# Fitting an Antibody Fv to an Asgard Roadblock/LAMTOR2 Protein

The surface covered by this antibody Fv took in strands, a helix end with its adjoining loop, and the C-terminal residues of the target, a Roadblock/LAMTOR2 domain-containing protein from the Asgard group. All structures and effects on binding described here were predicted by computer, and none was measured.

Target: MTSESFHDISTEISSGTLKVRIMELQNGLLILLSDSDEFRLGLSAVAMPGMEDRKNPTSTGIFTFDTNAMLIRTLSEQITTISGQSCMVISSVRNLNQLKLMEIMNVLKGILTA

Starting design: VH: QVQLVQSGAEVKKPGSSVKVSCKASGYILRSYAIHWVRQAPGQGLEWIGYINILLGLTEYNQKFKDKATITADESTNTAYMELSSLRSEDTAVYYCARYLVALKYWGQGTLVTVSS VL: DIQMTQSPSTLSASVGDRVTITCSASSSVSRLHWYQQKPGKAPKLLIYTVSNLQSGVPARFSGSGSGTEFTLTISSLQPDDFATYYCHQSNNHPSTFGQGTKVEVK

Computed backbone of the complex, before any changes:
Amino acid sequence: MTSESFHDISTEISSGTLKVRIMELQNGLLILLSDSDEFRLGLSAVAMPGMEDRKNPTSTGIFTFDTNAMLIRTLSEQITTISGQSCMVISSVRNLNQLKLMEIMNVLKGILTA
Amino acid sequence: QVQLVQSGAEVKKPGSSVKVSCKASGYILRSYAIHWVRQAPGQGLEWIGYINILLGLTEYNQKFKDKATITADESTNTAYMELSSLRSEDTAVYYCARYLVALKYWGQGTLVTVSS
Amino acid sequence: DIQMTQSPSTLSASVGDRVTITCSASSSVSRLHWYQQKPGKAPKLLIYTVSNLQSGVPARFSGSGSGTEFTLTISSLQPDDFATYYCHQSNNHPSTFGQGTKVEVK
Repeated sequence: MTSESFHDISTEISSGTLKVRIMELQNGLLILLSDSDEFRLGLSAVAMPGMEDRKNPTSTGIFTFDTNAMLIRTLSEQITTISGQSCMVISSVRNLNQLKLMEIMNVLKGILTA
Repeated sequence: QVQLVQSGAEVKKPGSSVKVSCKASGYILRSYAIHWVRQAPGQGLEWIGYINILLGLTEYNQKFKDKATITADESTNTAYMELSSLRSEDTAVYYCARYLVALKYWGQGTLVTVSS
Repeated sequence: DIQMTQSPSTLSASVGDRVTITCSASSSVSRLHWYQQKPGKAPKLLIYTVSNLQSGVPARFSGSGSGTEFTLTISSLQPDDFATYYCHQSNNHPSTFGQGTKVEVK
């Protein structure tokens, strides 16, 4: 129970409180995002690093219900880009849009790279 | 299990240099920034700088920019900090630490003593 | 640079006391962390991002604050809590620590 490789962060973005859970797995990161008091299943994607000759991450959506598939895939790819690790992102942030994606990514940069 | 193991204590003469190593295990060094922090005897913690291999970033506290050089060797999963032109004021314990959210994993510290 | 100032520098307390340590930043920070250090040992992360308790840290530790003013509270001091405590900001480089607060036996 103790010494678990995860961290919970609450922070303010323009639309309210963002909750983040980051779990280190042996082979990557699991990142949960919520705009409420609870984490829930929602928009999700996985990404993995590109090979040396091809630097762009690859990704796929897992739970995508509409045009937001691009947003969650982009977020997962950006996380993989700055961390160098495969990741899975699960977001229950309501009304995900480009502004929220940018704000979430800024938060994650401070968590992952500082 | 993430672990940072530093090289052993050093006794150095003024004007010489020292290179402290920080070997990471349980993760790939490239994926997380390694920070260096010093603590002079009886004093507080002082941030020296960091390296993020993946992003190609190395940054220094301006106080240490001409004193410290931070490098890494991915093939050995080891970060290094070299201190040049040592003076008695450089006597301190030097720590490496890995960043994720905060500095959770710390090396055991390396005492560098500079005396004539 | 963001200066971090802790108060008090030294605190004498007894087991069972409620202990409060404050940390003031010269400009607003959100990534503020607290560490405990015992003689001869590396610092240990207690609280990250103002108020989040690190896994394995006893529940008697808590953090609060926002903007430029932050506190670390130990609700009922235990023998293991006599140590030096540091606040730390990671919003801006250079990343900076407070000067430390030594909690010692009364």

Numbering runs sequentially along each chain, following no antibody scheme. Antibody residues are labeled heavy-chain or light-chain, and all others belong to the target. Each mutant was built from the working design, the best so far, and compared with it.

## The heavy-chain loops at the target's C-terminus

For binding to the target, heavy-chain A33→P/N52→F was predicted to be very harmful. The original residues, in CDR-H1 and CDR-H2, both grazed T113, and the alanine also brushed A114. The mutant could not be placed reliably on the target. Backbone strain from proline or crowding from phenylalanine might have been responsible, but the two were not separated.

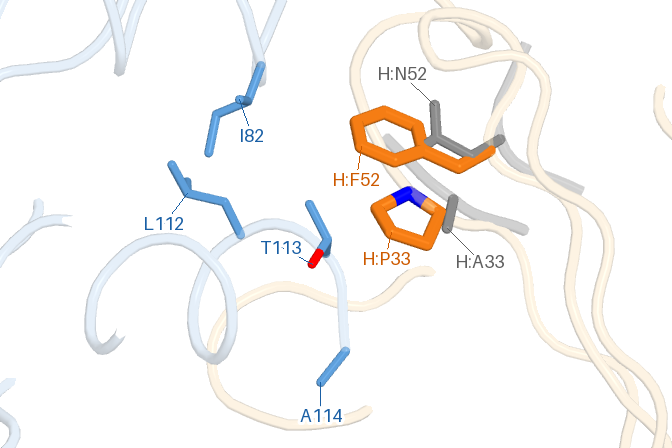
Heavy-chain A33→P/N52→F near target I82 and L112–A114, with old side chains in gray, new ones in orange and target residues in blue. Here and below, any dashes link polar atoms that lie close in one sampled model; the text counts only contacts that most of the models share.

Against the target, heavy-chain Y99→A/V101→I made for a much worse predicted binder. In CDR-H3, the tyrosine had hydrogen-bonded to the G110 backbone and rested against A114. The valine had touched H7 and I9 and formed a main-chain hydrogen bond with I111. No dependable complex emerged. Alanine cannot replace the tyrosine's ring or hydroxyl, although the larger isoleucine may also have contributed.

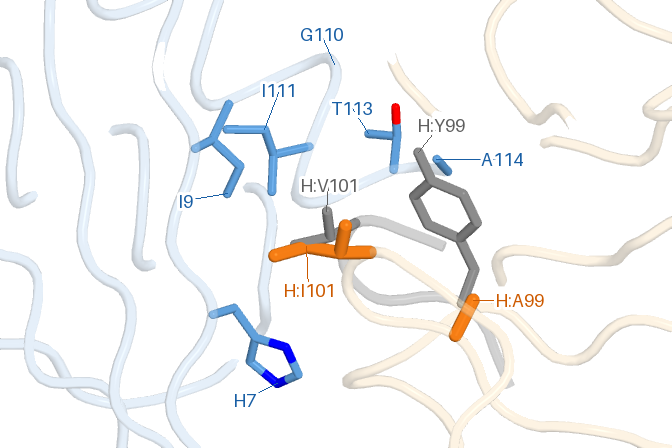
Heavy-chain Y99→A/V101→I with target H7, I9, G110, I111, T113 and A114.

## The light-chain loops

Under light-chain S30→N, predicted binding was essentially unaffected. This CDR-L1 serine had no persistent partner, and asparagine only skimmed T11. The starting design was retained.

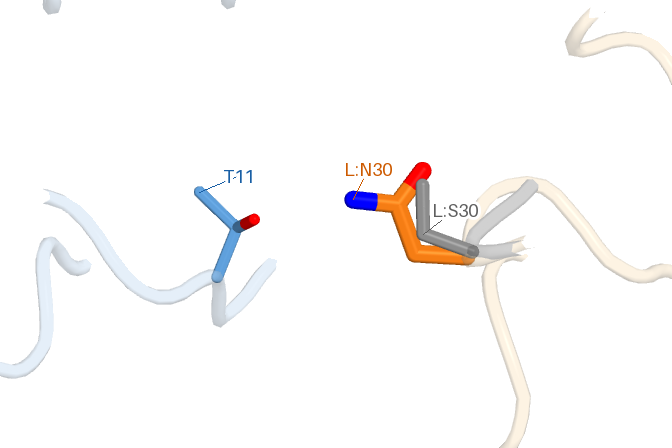
Light-chain S30→N beside target T11.

Light-chain S90→A was predicted to be beneficial. The CDR-L3 serine had just reached A114, whereas alanine made no lasting contact. Heavy-chain N52 gained a hydrogen bond to the T113 backbone, and heavy-chain Y99 settled against L112 and T113, while heavy-chain H35 lost its bond to the A114 backbone. Removing the hydroxyl may have let neighboring loops seat more closely. This mutant became the working design.

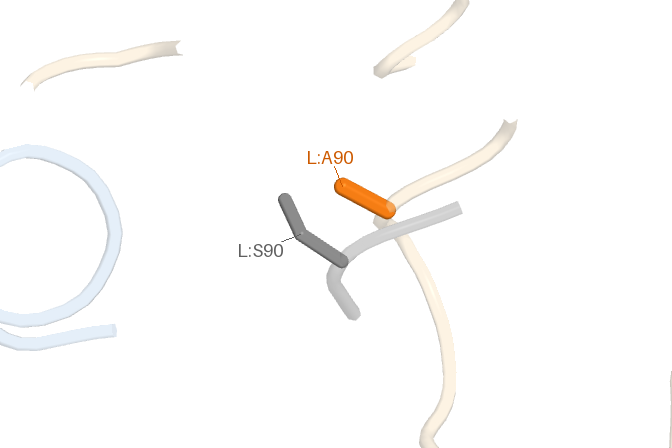
Light-chain S90→A, with no target residue near enough to be shown.

Light-chain Q54→H made for a worse binder in the prediction. The CDR-L2 glutamine had hydrogen-bonded to H7, and the shorter, stiffer histidine evidently could not take its place. A new contact between heavy-chain K104 and H7 did not appear to compensate.

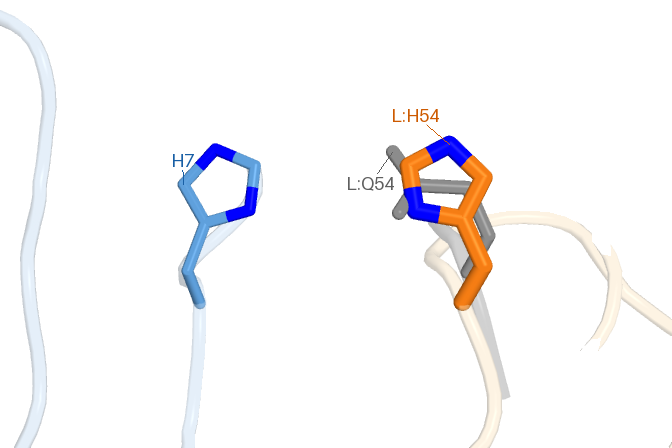
Light-chain Q54→H beside target H7.

## CDR-H1 and the base of CDR-H3

Under heavy-chain A33→V, computed binding was worse. Valine pressed against T113, which alanine had only grazed. However, heavy-chain N52 lost its bond to the T113 backbone, and heavy-chain Y50 and L55 lost contact with A114 and T113, respectively. The added bulk probably held these neighbors away.

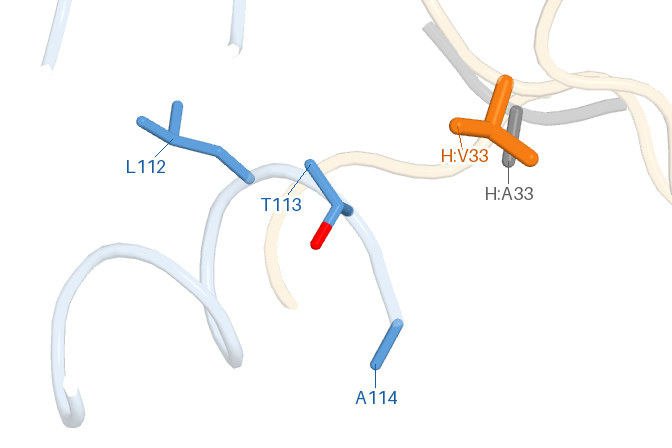
Heavy-chain A33→V with target L112, T113 and A114.

For predicted binding, heavy-chain Y105→I was harmful. The tyrosine, at the end of CDR-H3, had lightly touched E24, and isoleucine had no regular partner. Heavy-chain L100 gained contact with H7, but light-chain Q54 lost its hydrogen bond there, suggesting an indirect effect on nearby residues.

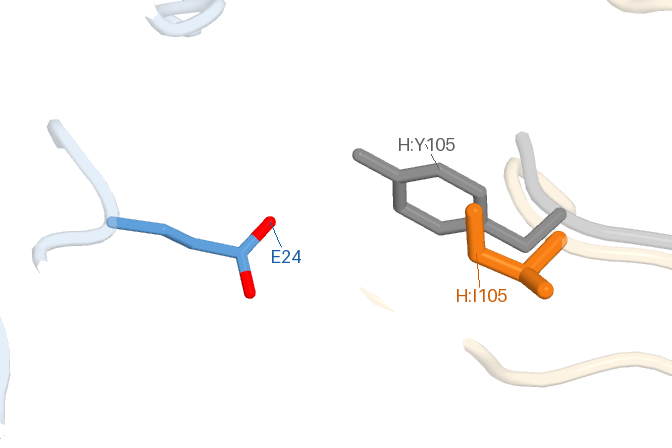
Heavy-chain Y105→I near target E24.

Against the target, heavy-chain Y32→L made for a far worse modelled binder. The tyrosine had hydrogen-bonded to E24 and Q85 and lain against Q85. Leucine, which has no polar side-chain group, kept none of this. The Fv moved on the target, bringing heavy-chain Y27 against Q26 and costing CDR-H2 contacts with I82, T113 and A114. The tyrosine therefore seemed to help position the antibody.

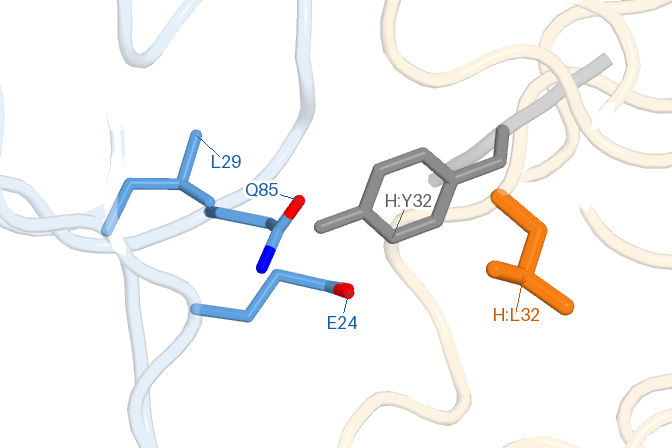
Heavy-chain Y32→L with target E24, L29 and Q85.

Under heavy-chain Y105→D, expected binding was about the same, and the mutation was not kept. Like isoleucine, aspartate gave up the light contact with E24. This time heavy-chain K104 formed a salt bridge with E24 and touched H7, perhaps offsetting contacts lost at L112 and A114.

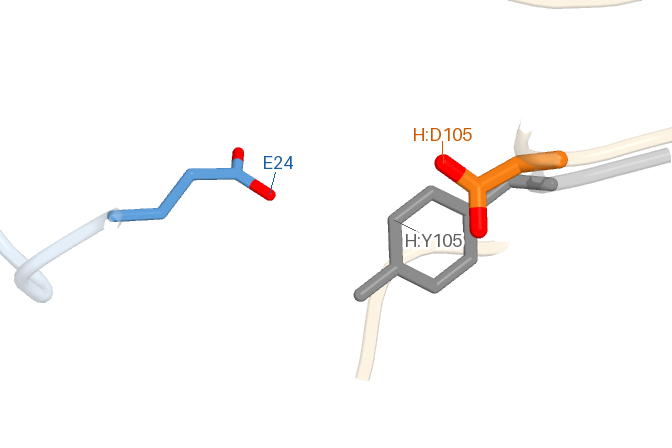
Heavy-chain Y105→D near target E24.

Heavy-chain A33→N was predicted to be very harmful. Unlike alanine, asparagine lay firmly against T113 and hydrogen-bonded to its backbone, and heavy-chain H35 regained its bond to A114. Yet heavy-chain N52 lost its own bond to T113, while heavy-chain Y50 and L54 parted from A114 and I82. As with valine, a larger residue seemed to gain contact at its neighbors' expense.

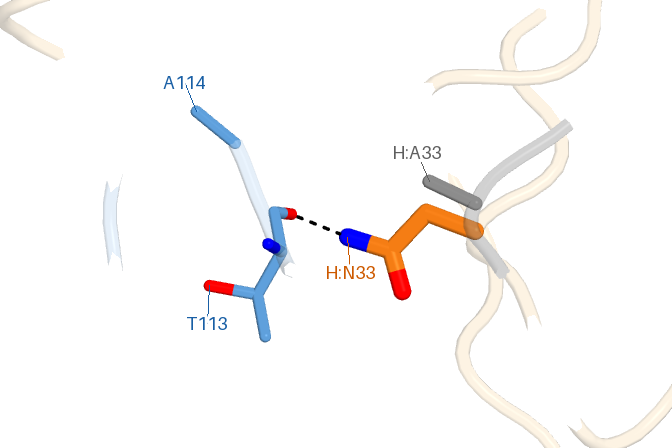
Heavy-chain A33→N with target T113 and A114.

## CDR-H2 and the adjoining surface

Heavy-chain L54→P made for a better predicted binder. Leucine had covered I82, S83 and G84, where a helix ends in a loop, and proline retained the latter two. CDR-H1 engaged more fully, with heavy-chain S31 bonding to Q85 through its backbone, heavy-chain Y32 meeting E24 and heavy-chain A33 meeting T113. Some other contacts with T113 and I111 were lost. The compact, rigid proline may have favored a loop shape suited to this surface, and it was carried into the working design.

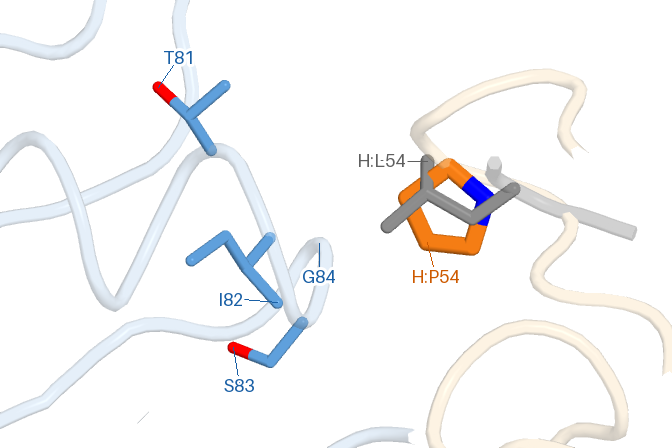
Heavy-chain L54→P against target T81–G84.

Under heavy-chain N52→G, modelled binding was much worse. In the working design, the asparagine linked two target segments by hydrogen-bonding to the I82 backbone and to T113. Glycine lost this bridge, and heavy-chain Y99 also let go of G110 and L112. A small polar side chain appeared valuable here, in keeping with the earlier double mutant containing phenylalanine.

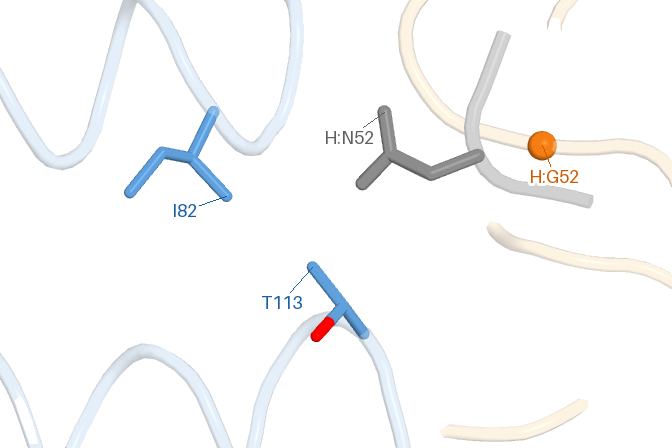
Heavy-chain N52→G with target I82 and T113.

For binding to the target, heavy-chain A33→H was computed to be very harmful. Histidine kept the alanine's contact with T113, reached S83 and hydrogen-bonded to the I82 backbone. Meanwhile, heavy-chain H35 lost A114, and heavy-chain Y50 lost both T113 and A114. Nonpolar and polar replacements alike had fared worse than alanine, which pointed to a shortage of space.

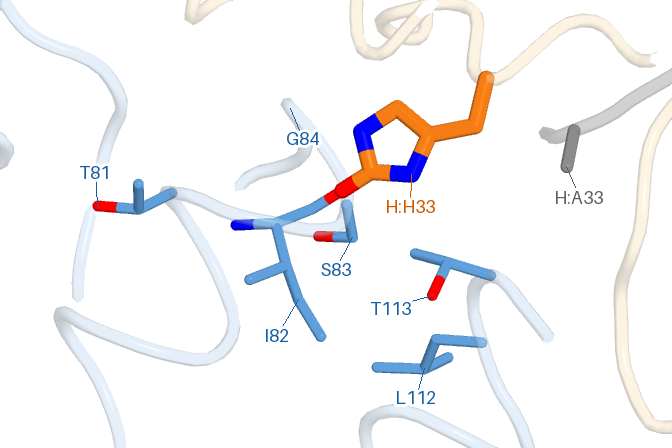
Heavy-chain A33→H with target T81–G84, L112 and T113.

Heavy-chain L55→K made for a worse binder, as modelled. Both side chains lay against T81 and I82, but contacts elsewhere with Q85 and A114 disappeared, while light-chain Y48 gained I9. The local contacts did not explain the outcome, though a charge may be poorly suited to this largely nonpolar spot.

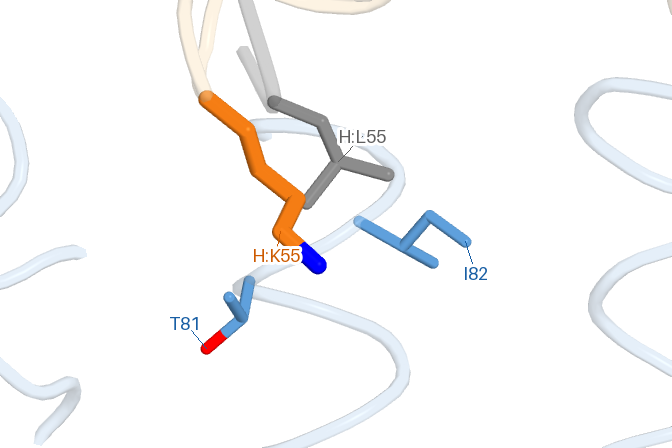
Heavy-chain L55→K against target T81 and I82.

## The loops facing the target's strands

Under heavy-chain L100→V, predicted binding was far worse. The CDR-H3 leucine had contacted E24 and L112, whereas valine touched E24 and L29. The Fv was displaced, with CDR-H1 moving toward Q26 and N27 and losing hydrogen bonds to E24 and Q85. Valine was probably too short to hold the original arrangement.

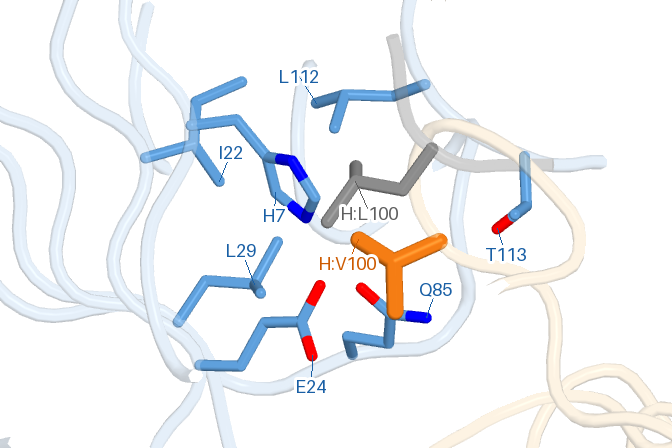
Heavy-chain L100→V with target H7, I22, E24, L29, Q85, L112 and T113.

Heavy-chain S31→H/K104→R was expected to benefit binding. Histidine preserved the serine's contact with Q85, including the hydrogen bond from its own backbone. Arginine lay against H7 and hydrogen-bonded to it, whereas lysine had only brushed S5. Heavy-chain L100 gained H7 and I22, while heavy-chain V101 lost H7. Arginine's broad guanidinium group offered a plausible explanation, but neither mutation was tested alone. Both entered the working design.

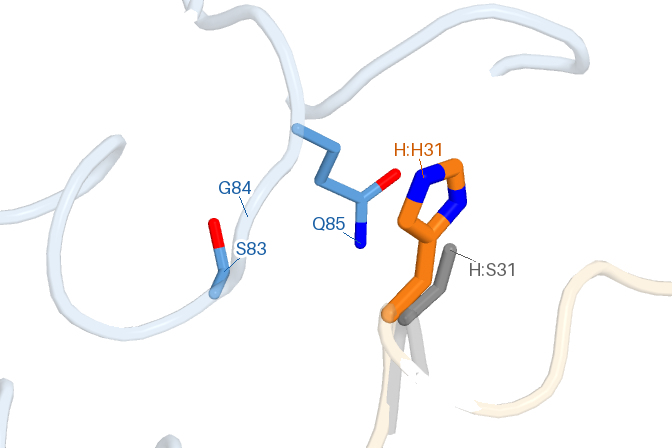
Heavy-chain S31→H with target S83, G84 and Q85.

Against the target, heavy-chain L100→I made for a worse predicted binder. Leucine now reached H7, I22, E24, I111 and L112, but isoleucine kept only H7 and E24. Several contacts with A114 also disappeared. Like valine, isoleucine branches close to the backbone, so this site seemed to select for leucine's shape as well as its hydrophobicity.

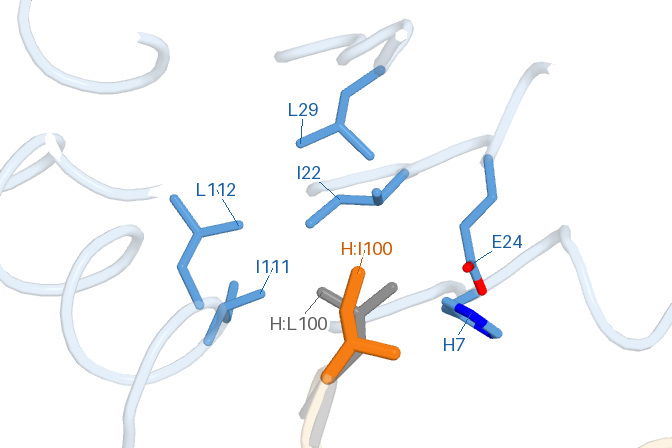
Heavy-chain L100→I with target H7, I22, E24, L29, I111 and L112.

Under light-chain S55→M, computed binding was effectively unchanged. The CDR-L2 serine had grazed E4, and methionine rested against S5 instead. This apparently peripheral contact brought no clear advantage, and serine was retained.

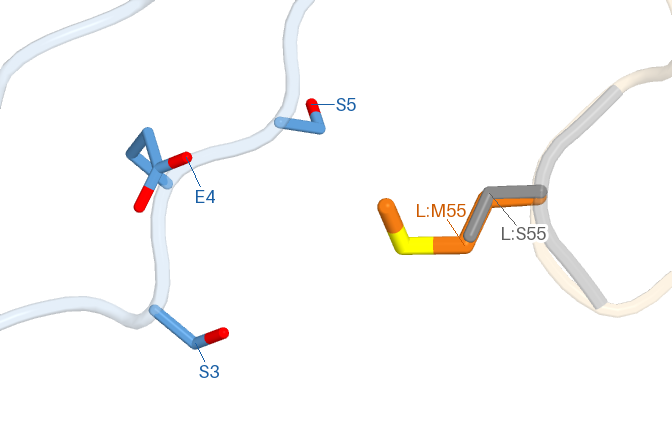
Light-chain S55→M beside target S3, E4 and S5.

## The assembled interface

The best design combined light-chain S90→A with heavy-chain S31→H/L54→P/K104→R. It was predicted to bind far better than the starting design, and its interface was modelled with confidence.

Final design: VH: QVQLVQSGAEVKKPGSSVKVSCKASGYILRHYAIHWVRQAPGQGLEWIGYINIPLGLTEYNQKFKDKATITADESTNTAYMELSSLRSEDTAVYYCARYLVALRYWGQGTLVTVSS VL: DIQMTQSPSTLSASVGDRVTITCSASSSVSRLHWYQQKPGKAPKLLIYTVSNLQSGVPARFSGSGSGTEFTLTISSLQPDDFATYYCHQANNHPSTFGQGTKVEVK

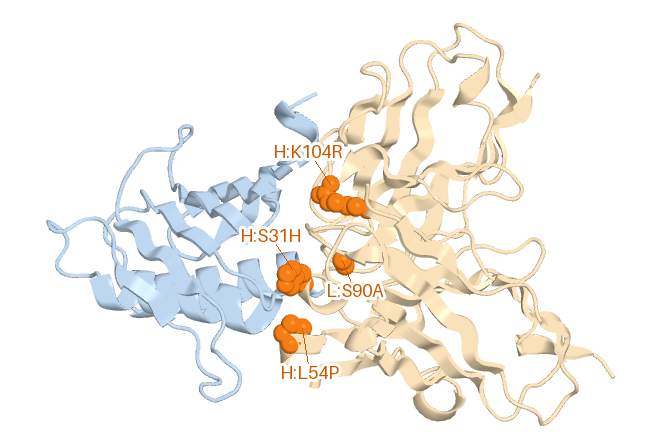
The final complex, with the target in pale blue, the Fv in pale orange and side chains that differ from the start as orange spheres.

Along the target's C-terminal residues, G110–A114, the predictions favored nonpolar contact combined with hydrogen bonds to the target backbone. Heavy-chain H35, Y50, Y99 and V101 and light-chain R31 supplied these, although none was mutated alone. Leucine was preferred at heavy-chain 100, between this segment and the strands.

On the strands, the favored design met E24 with a hydrogen-bonding tyrosine at heavy-chain 32 and a salt bridge from heavy-chain R98. H7 appeared to suit long polar partners, such as light-chain Q54 and heavy-chain R104. Across T81–Q85, the preference was for a bridging asparagine at heavy-chain 52, a compact proline at 54 and a nonpolar leucine at 55. Alanine was favored over serine at light-chain 90, while the changes at light-chain 30 and 55 mattered little.

The predictions argued against anything larger than alanine at heavy-chain 33, β-branched residues at 100, lysine at 55, and removal of the polar side chains at 32 and 52. A new contact was of little predicted value when it cost neighboring residues their hold on the target.